Engineer: This site mixes exposed hydrophobic side chains with acidic ones, so a binder must cover greasy surface without stranding charges. The target is NADH-quinone oxidoreductase subunit E from Buchnera aphidicola subsp. Acyrthosiphon pisum: MQEISIKFKLTNEEINAIENQKKYYEDFRAISIEALKIVQKKRGWVSDQAIYAIAEILHINPSDVEGVATFYSQIFRKPVGRNIIRYCDSVVCFLTGYKRIQIALENYLKIKIGETTKDDRFTLLPVCCLGNCDKGPTIMINEDTYSVLTPESIPSLLESYK

The first parent is an 87-residue minibinder: SSKARNLEQMEIIIEWLIYKIKQLDKKSDYVIKKYNDKKNAKTIRRNYRRWLRRLLRANLRRGLRRGKKRKNKVMIKFVKELIYLLQ

Computed backbone of the complex, before any changes:
């Protein structure tokens, strides 16, 4: 078989979507976050090669694109598990003792924040606000929101997710 | 007492701020190290602090609106001062 050189490239759909953002934004940094979202929506996560490709399209340093990607926990710089656990770390949740819920999650899953379980079942991510802060500690698992949590409720809740 | 409760809440909010700043420092150090970008390091740290300040201010304002509307004047004044300092 003739060898074909395989190089990483964004698809034309991705490139056109990123280029289209230029007419709505004056600041390249604003385009950086939207470009990262475009790539992640199509690919599930953002590779190093995607960082460099975005930087080239936007004419900025790759470290600037990485800086945006690493700052925002919703941009996945590694493949993620089948289920995404998002816990709220807002000031209101912190005042209501969310740390006990975070500890229970880490202990049950045997991972730290930002990590994925060895069986690729769960990824644990912080988020700024889930909109349910007035009901005490809150998490989201995929699209499902859970409030009024206790550490004791965590094992049975997570067992229902494959 | 209400003074003891106010002091505990102030301490928790300060702990929360310190936690957020420590996470910021870890992220910025990671980026600077990964790209060996020491010349751009001050710009990266300044951007992260600007972005964090905006997020913290919005979070405190949301918390103030959603928090208890009791006659806890000391805590309300404390949070408003933090929001002002984060401008």
């Amino acid at each position: 078989m003739q060898e074909i050189s395989i190089k990483f490239k964004l698809t034309n759909e991705e490139i056109n979507a990123i280029e289209n953002q230029k007419k709505y934004y004056e600041d390249f940094r604003a385009i950086s976050i939207e470009a990262l979202k475009i790539v992640q929506k199509k690919r599930g996560w953002v590779s190093d090669q995607a960082i460099y490709a975005i930087a080239e399209i936007l004419h900025i340093n790759p470290s600037d694109v990485e800086g945006v990607a690493t700052f925002y926990s919703q941009i996945f710089r590694k493949p993620v598990g089948r289920n995404i656990i998002r816990y709220c770390d807002s000031v209101v949740c912190f005042l209501t003792g969310y740390k006990r819920i975070q500890i229970a999650l880490e202990n049950y899953l045997k991972i730290k924040i930002g990590e994925t379980t060895k069986d690729d079942r769960f990824t644990l991510l912080p988020v700024c606000c889930l909109g349910n802060c007035d009901k005490g500690p809150t998490i989201m698992i995929n699209e499902d929101t859970y409030s009024v949590l206790t550490p004791e409720s965590i094992p049975s809740l997570l067992e229902s997710y494959k | 007492s209400s003074k003891a409760r106010n002091l505990e809440q102030m301490e928790i909010i300060i702990e929360w701020l310190i936690y957020k700043i420590k996470q910021l420092d870890k992220k910025s150090d990671y980026v600077i190290k990964k790209y060996n970008d020491k010349k751009n390091a001050k710009t990266i740290r300044r951007n992260y602090r600007r972005w964090l300040r905006r997020l913290l201010r919005a979070n405190l304002r949301r918390g103030l609106r959603r928090g208890k509307k009791r006659k806890n004047k000391v805590m309300i004044k404390f949070v408003k001062e933090l929001i002002y300092l984060l401008q």

Analyst: Every structure and binding effect here is computed, not measured. Each variant replaces binder residues in the parent, the best design so far.

Engineer: Ile12 rests on target Phe94 and Leu95, and Asn59 on target Ser90. Does Ile12→Tyr with Asn59→Val weaken binding?

Analyst: Yes, it is predicted to, so the parent stays. The binder shifts, Tyr12 misses target Phe94, and Val59 meets target Cys129. Either replacement could be responsible.

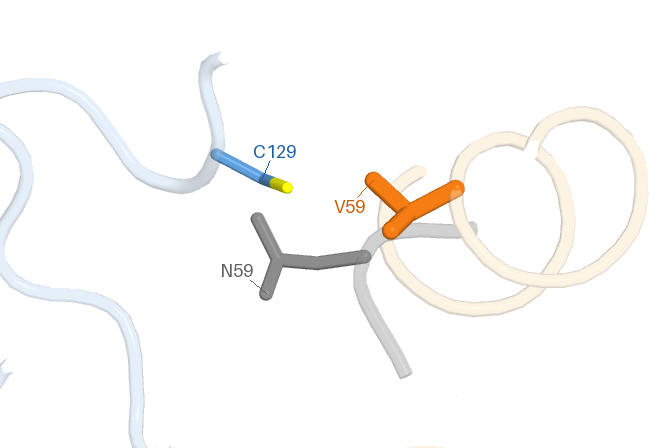
Asn59→Val near target Cys129, with the parent overlaid on the new pose, the old side chain gray, the new orange and target residues blue. Only one of the repeated predictions is pictured each time, with dashes for its possible hydrogen bonds; the description keeps to bonds found in a majority of the models.

Engineer: In helix 2, Thr43 grazes target Arg29, and Asn59 touches target Ser90. Is binding better after Thr43→Arg and Asn59→Asp?

Analyst: Far better, by prediction, and this becomes the parent. Arg43 forms a salt bridge with target Asp64, while Asp59 hydrogen-bonds to the backbone of target Val91. Both new charges find partners, which probably explains the gain, though their shares are unknown.

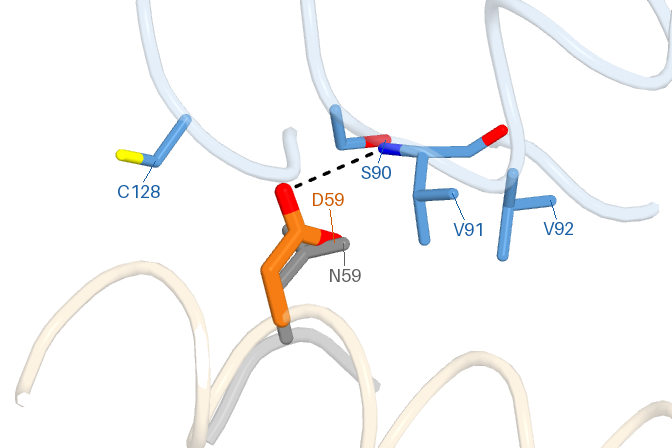
Asn59→Asp with target Ser90, Val91, Val92 and Cys128.

Engineer: Val31, in helix 1, lies against target Glu66, Gly67 and Thr70. Is Val31→Ile bad news?

Analyst: Yes, predicted binding suffers, so valine stays. Ile31 trades target Gly67 and Thr70 for Ser63, suggesting that it sits less comfortably along this target helix.

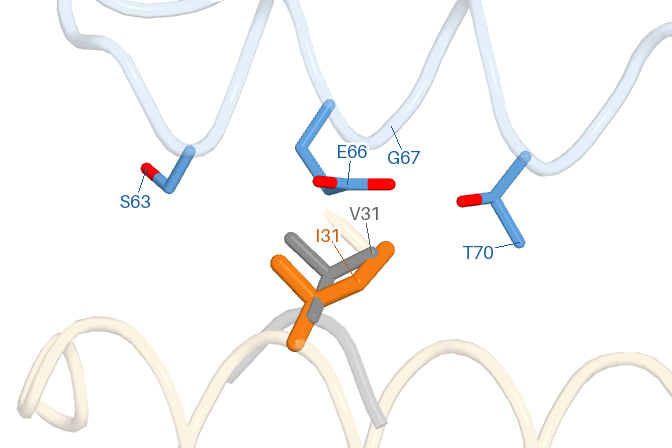
Val31→Ile with target Ser63, Glu66, Gly67 and Thr70.

Engineer: Binder Leu52, in helix 2, touches target Phe71. Is the Leu52→Tyr variant tighter or looser?

Analyst: Looser in the model, and it is dropped. Tyrosine still touches that ring, but helix 1 loses contacts with target Val91 and Leu95, perhaps because the binder settles differently.

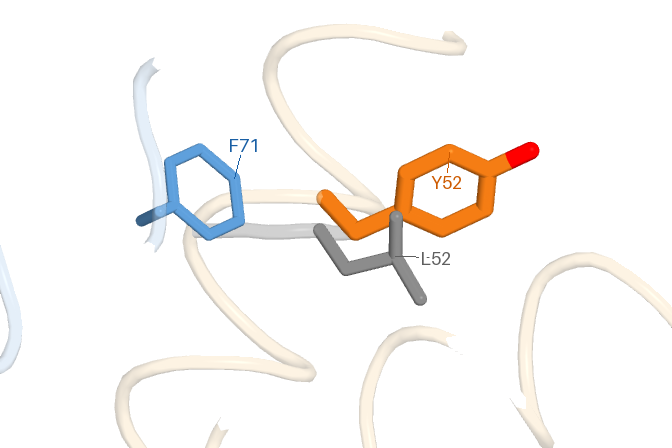
Leu52→Tyr with target Phe71.

Engineer: Tyr35, in helix 1, covers target Tyr52, Pro62 and Ser63 and hydrogen-bonds to target Glu66. How does Tyr35→Asn compare with the parent?

Analyst: It slightly outperforms it in predicted affinity and takes its place. Asn35 touches only target Ser63, so the contacts don't explain the gain.

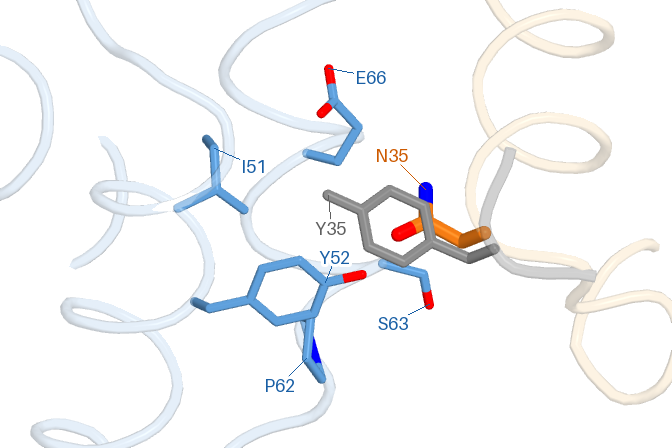
Tyr35→Asn with target Tyr52, Pro62, Ser63 and Glu66.

Engineer: Glu15 and Arg43 pair with target Lys99 and Asp64, Val31 lies over target Gly67, and Tyr48 hydrogen-bonds to the target backbone at Gly67 and Phe71. Glu15→Phe, Val31→Asn, Arg43→Asn and Tyr48→Met: keep or toss?

Analyst: Toss; predicted binding is far worse. The binder cannot be placed reliably, so its new contacts are unknown. Removing two salt bridges and the tyrosine hydroxyl together may be too much.

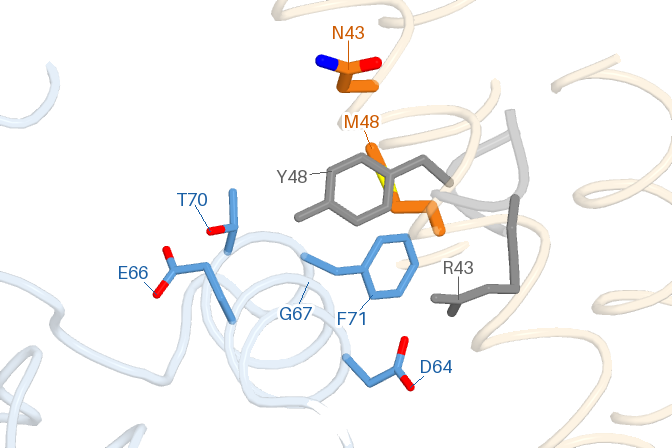
Tyr48→Met and Arg43→Asn with target Asp64, Gly67 and Phe71.

Engineer: Lys27 hydrogen-bonds to the backbone of target Phe71, and Trp51 presses on target Val68 and Phe71. Do Lys27→Tyr and Trp51→Met weaken binding?

Analyst: Yes, severely in the prediction, so the parent stands. Tyr27 touches target Thr70 without that backbone bond, and Met51 loses target Val68. Binder Leu24 also leaves target Phe71, suggesting a looser enclosure of the ring.

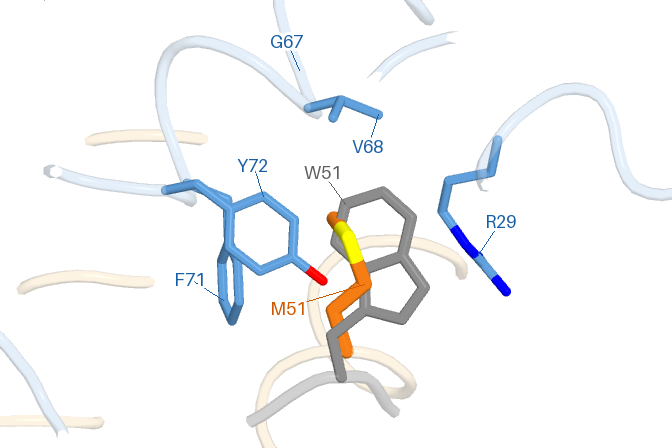
Trp51→Met with target Arg29, Val68 and Phe71.

Engineer: Asn35, Leu55 and Arg66 touch target Ser63, Phe71 and Val92 respectively, while binder Gly67 has no stable partner. Is binding better after Asn35→His, Leu55→Met, Arg66→Trp and Gly67→Phe?

Analyst: Slightly better, as computed, making this the parent. His35 hydrogen-bonds to target Tyr52 and Glu66, and Met55 stays on target Phe71. Trp66 covers target Val92, Leu95 and Thr96 and bonds to target Asp134, while Phe67 reaches target Leu95. Added burial or polar pairing could each contribute.

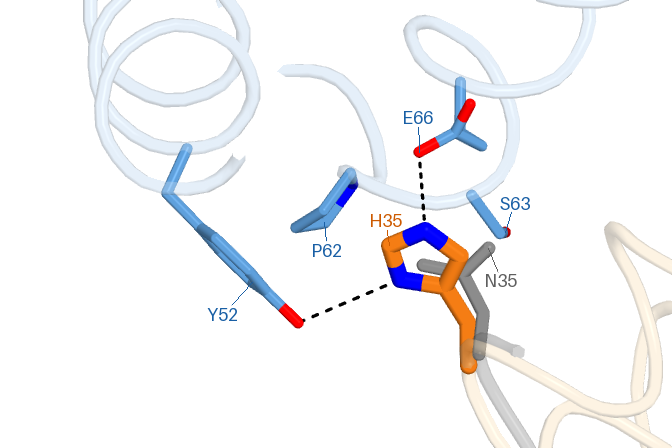
Asn35→His with target Tyr52, Pro62, Ser63 and Glu66.

Engineer: Ile12 meets target Phe94 and Leu95, Gln23 skims target Asp89, Val31 covers target Gly67, and Met55 meets target Phe71. Are Ile12→Lys, Gln23→Tyr, Val31→Tyr and Met55→Asp bad news?

Analyst: No, the predicted effect is about neutral, and the parent remains. Lys12 keeps only target Leu95, and Asp55 hardly reaches the target. Tyr23 and Tyr31 may compensate by hydrogen-bonding to target Ser73 and Ser63 respectively, with Tyr23 also covering target Ile113 and Pro126.

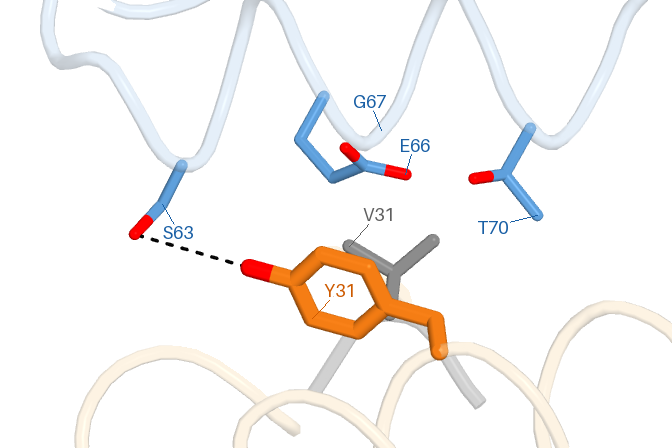
Val31→Tyr with target Ser63, Glu66, Gly67 and Thr70.

Engineer: Lys34 and Arg43 pair with target Asp48 and Asp64, while binder Tyr48 and Asp59 bond to the target backbone. With Lys34→Tyr, Arg43→His, Tyr48→Val and Asp59→Gln, is binding tighter or looser?

Analyst: Much looser, by prediction, so none is kept. Tyr34 lies on target Pro62, Ser63 and Glu66, His43 hydrogen-bonds to target Asp64, and Gln59 retains the backbone bond. Both salt bridges and Tyr48's hydrogen bonds disappear, a plausible combined cause.

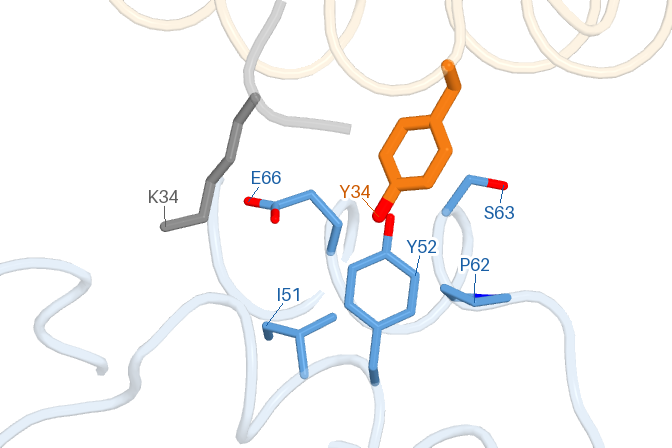
Lys34→Tyr with target Pro62, Ser63 and Glu66, the parent overlaid on the new pose.

Engineer: Val31 still touches target Glu66, Gly67 and Thr70. How does Val31→Ile compare with this parent?

Analyst: Its expected affinity falls short again, and valine stays. Ile31 keeps target Gly67 this time but again swaps target Thr70 for Ser63. Size alone is a doubtful explanation, since tyrosine is tolerated alongside other replacements; isoleucine's shape may matter.

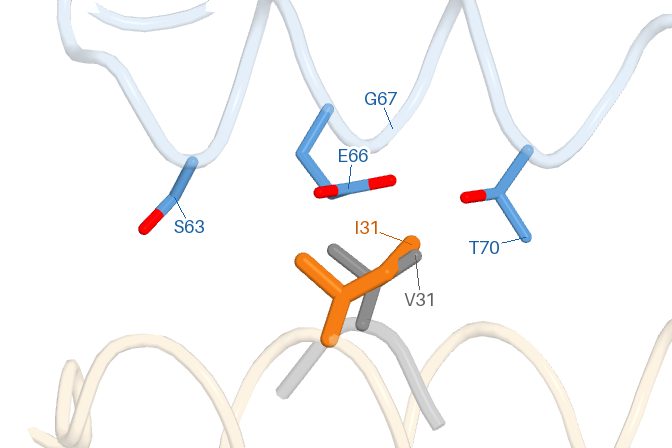
Val31→Ile with target Ser63, Glu66, Gly67 and Thr70.

Engineer: Tyr19 touches target Phe94 and bonds to target Asp89; Trp66 covers the patch around target Val92. Tyr19→Ile and Trp66→Arg: keep or toss?

Analyst: Either; modelled binding hardly moves, so the parent stays. Ile19 keeps target Phe94, while Arg66 only brushes target Val92 and Thr96. Neither aromatic seems essential, though a new bond from Lys20 to the target backbone may compensate.

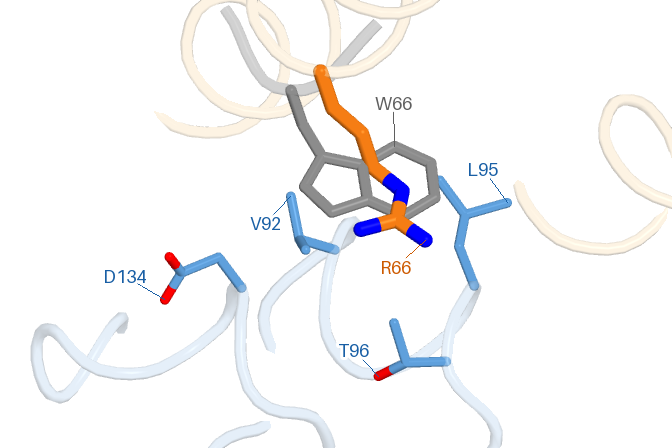
Trp66→Arg with target Val92, Leu95, Thr96 and Asp134.

Engineer: Leu60, in helix 2, scarcely reaches target Val91. Does Leu60→Met weaken binding?

Analyst: No, predicted binding looks unaffected, and leucine stays. Methionine is just as peripheral, which probably explains why.

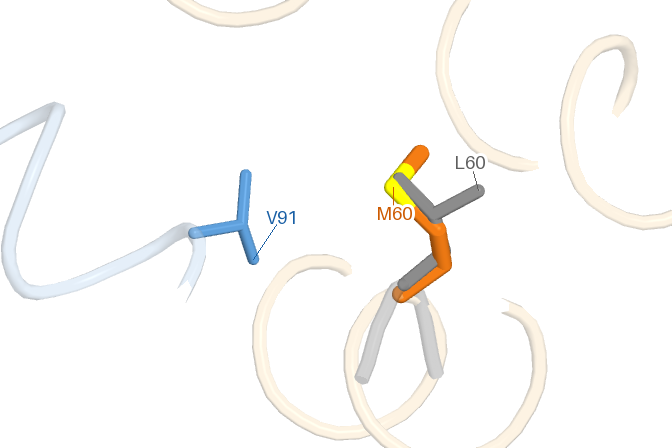
Leu60→Met with target Val91.

Engineer: Ile12 sits on target Phe94 and Leu95, and Val31 over target Gly67. Binder Asn40, in the loop, and Leu52 graze target Asn61 and Phe71 respectively. Is binding better after Ile12→Ala, Val31→His, Asn40→Thr and Leu52→Phe?

Analyst: Not better; it is about unchanged in the model, and the parent holds. His31 touches target Glu66 and Thr70, while the other three make marginal contact. Ile12's packing may be dispensable in this combination.

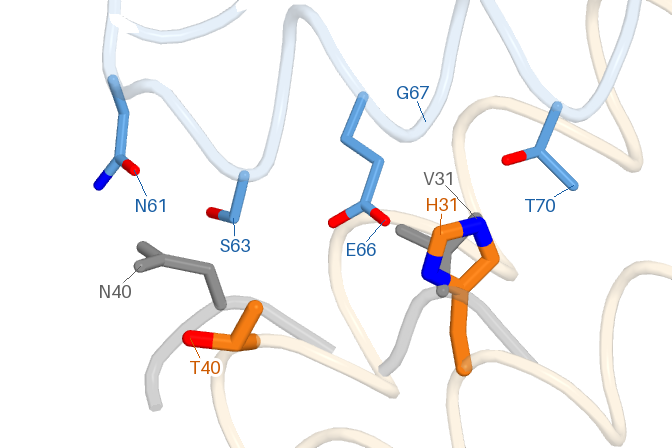
Val31→His and Asn40→Thr with target Asn61, Ser63, Glu66 and Thr70.

Engineer: Which design is best overall?

Analyst: The one carrying Tyr35→His, Thr43→Arg, Leu55→Met, Asn59→Asp, Arg66→Trp and Gly67→Phe, with a confidently modelled interface and far better predicted binding than the start: SSKARNLEQMEIIIEWLIYKIKQLDKKSDYVIKKHNDKKNAKRIRRNYRRWLRRMLRADLRRGLRWFKKRKNKVMIKFVKELIYLLQ

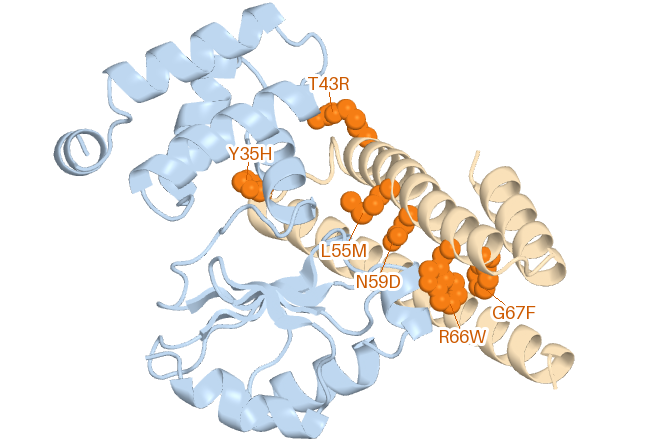
The final complex, with the target pale blue, the binder pale orange and side chains differing from the start as orange spheres.

Engineer: What does this target want from a binder?

Analyst: The predictions favor hydrophobic cover bordered by well-paired polar groups. The largest gain comes jointly from Arg43, facing target Asp64, and Asp59, accepting a hydrogen bond from the target backbone. Around target Phe71, they favor binder Lys27 and Tyr48 as hydrogen-bonding partners and Trp51 as a broad ring, although that evidence comes from grouped replacements.

Binder Ile13 and Trp16 cover the patch around target Val91, but their importance is untested. His35, Met55, Trp66 and Phe67 together add a little, and binder position 60 looks permissive. The predictions disfavor isoleucine at binder position 31, tyrosine at 52, Tyr12 combined with Val59, and stripping away the salt bridges and backbone hydrogen bonds together.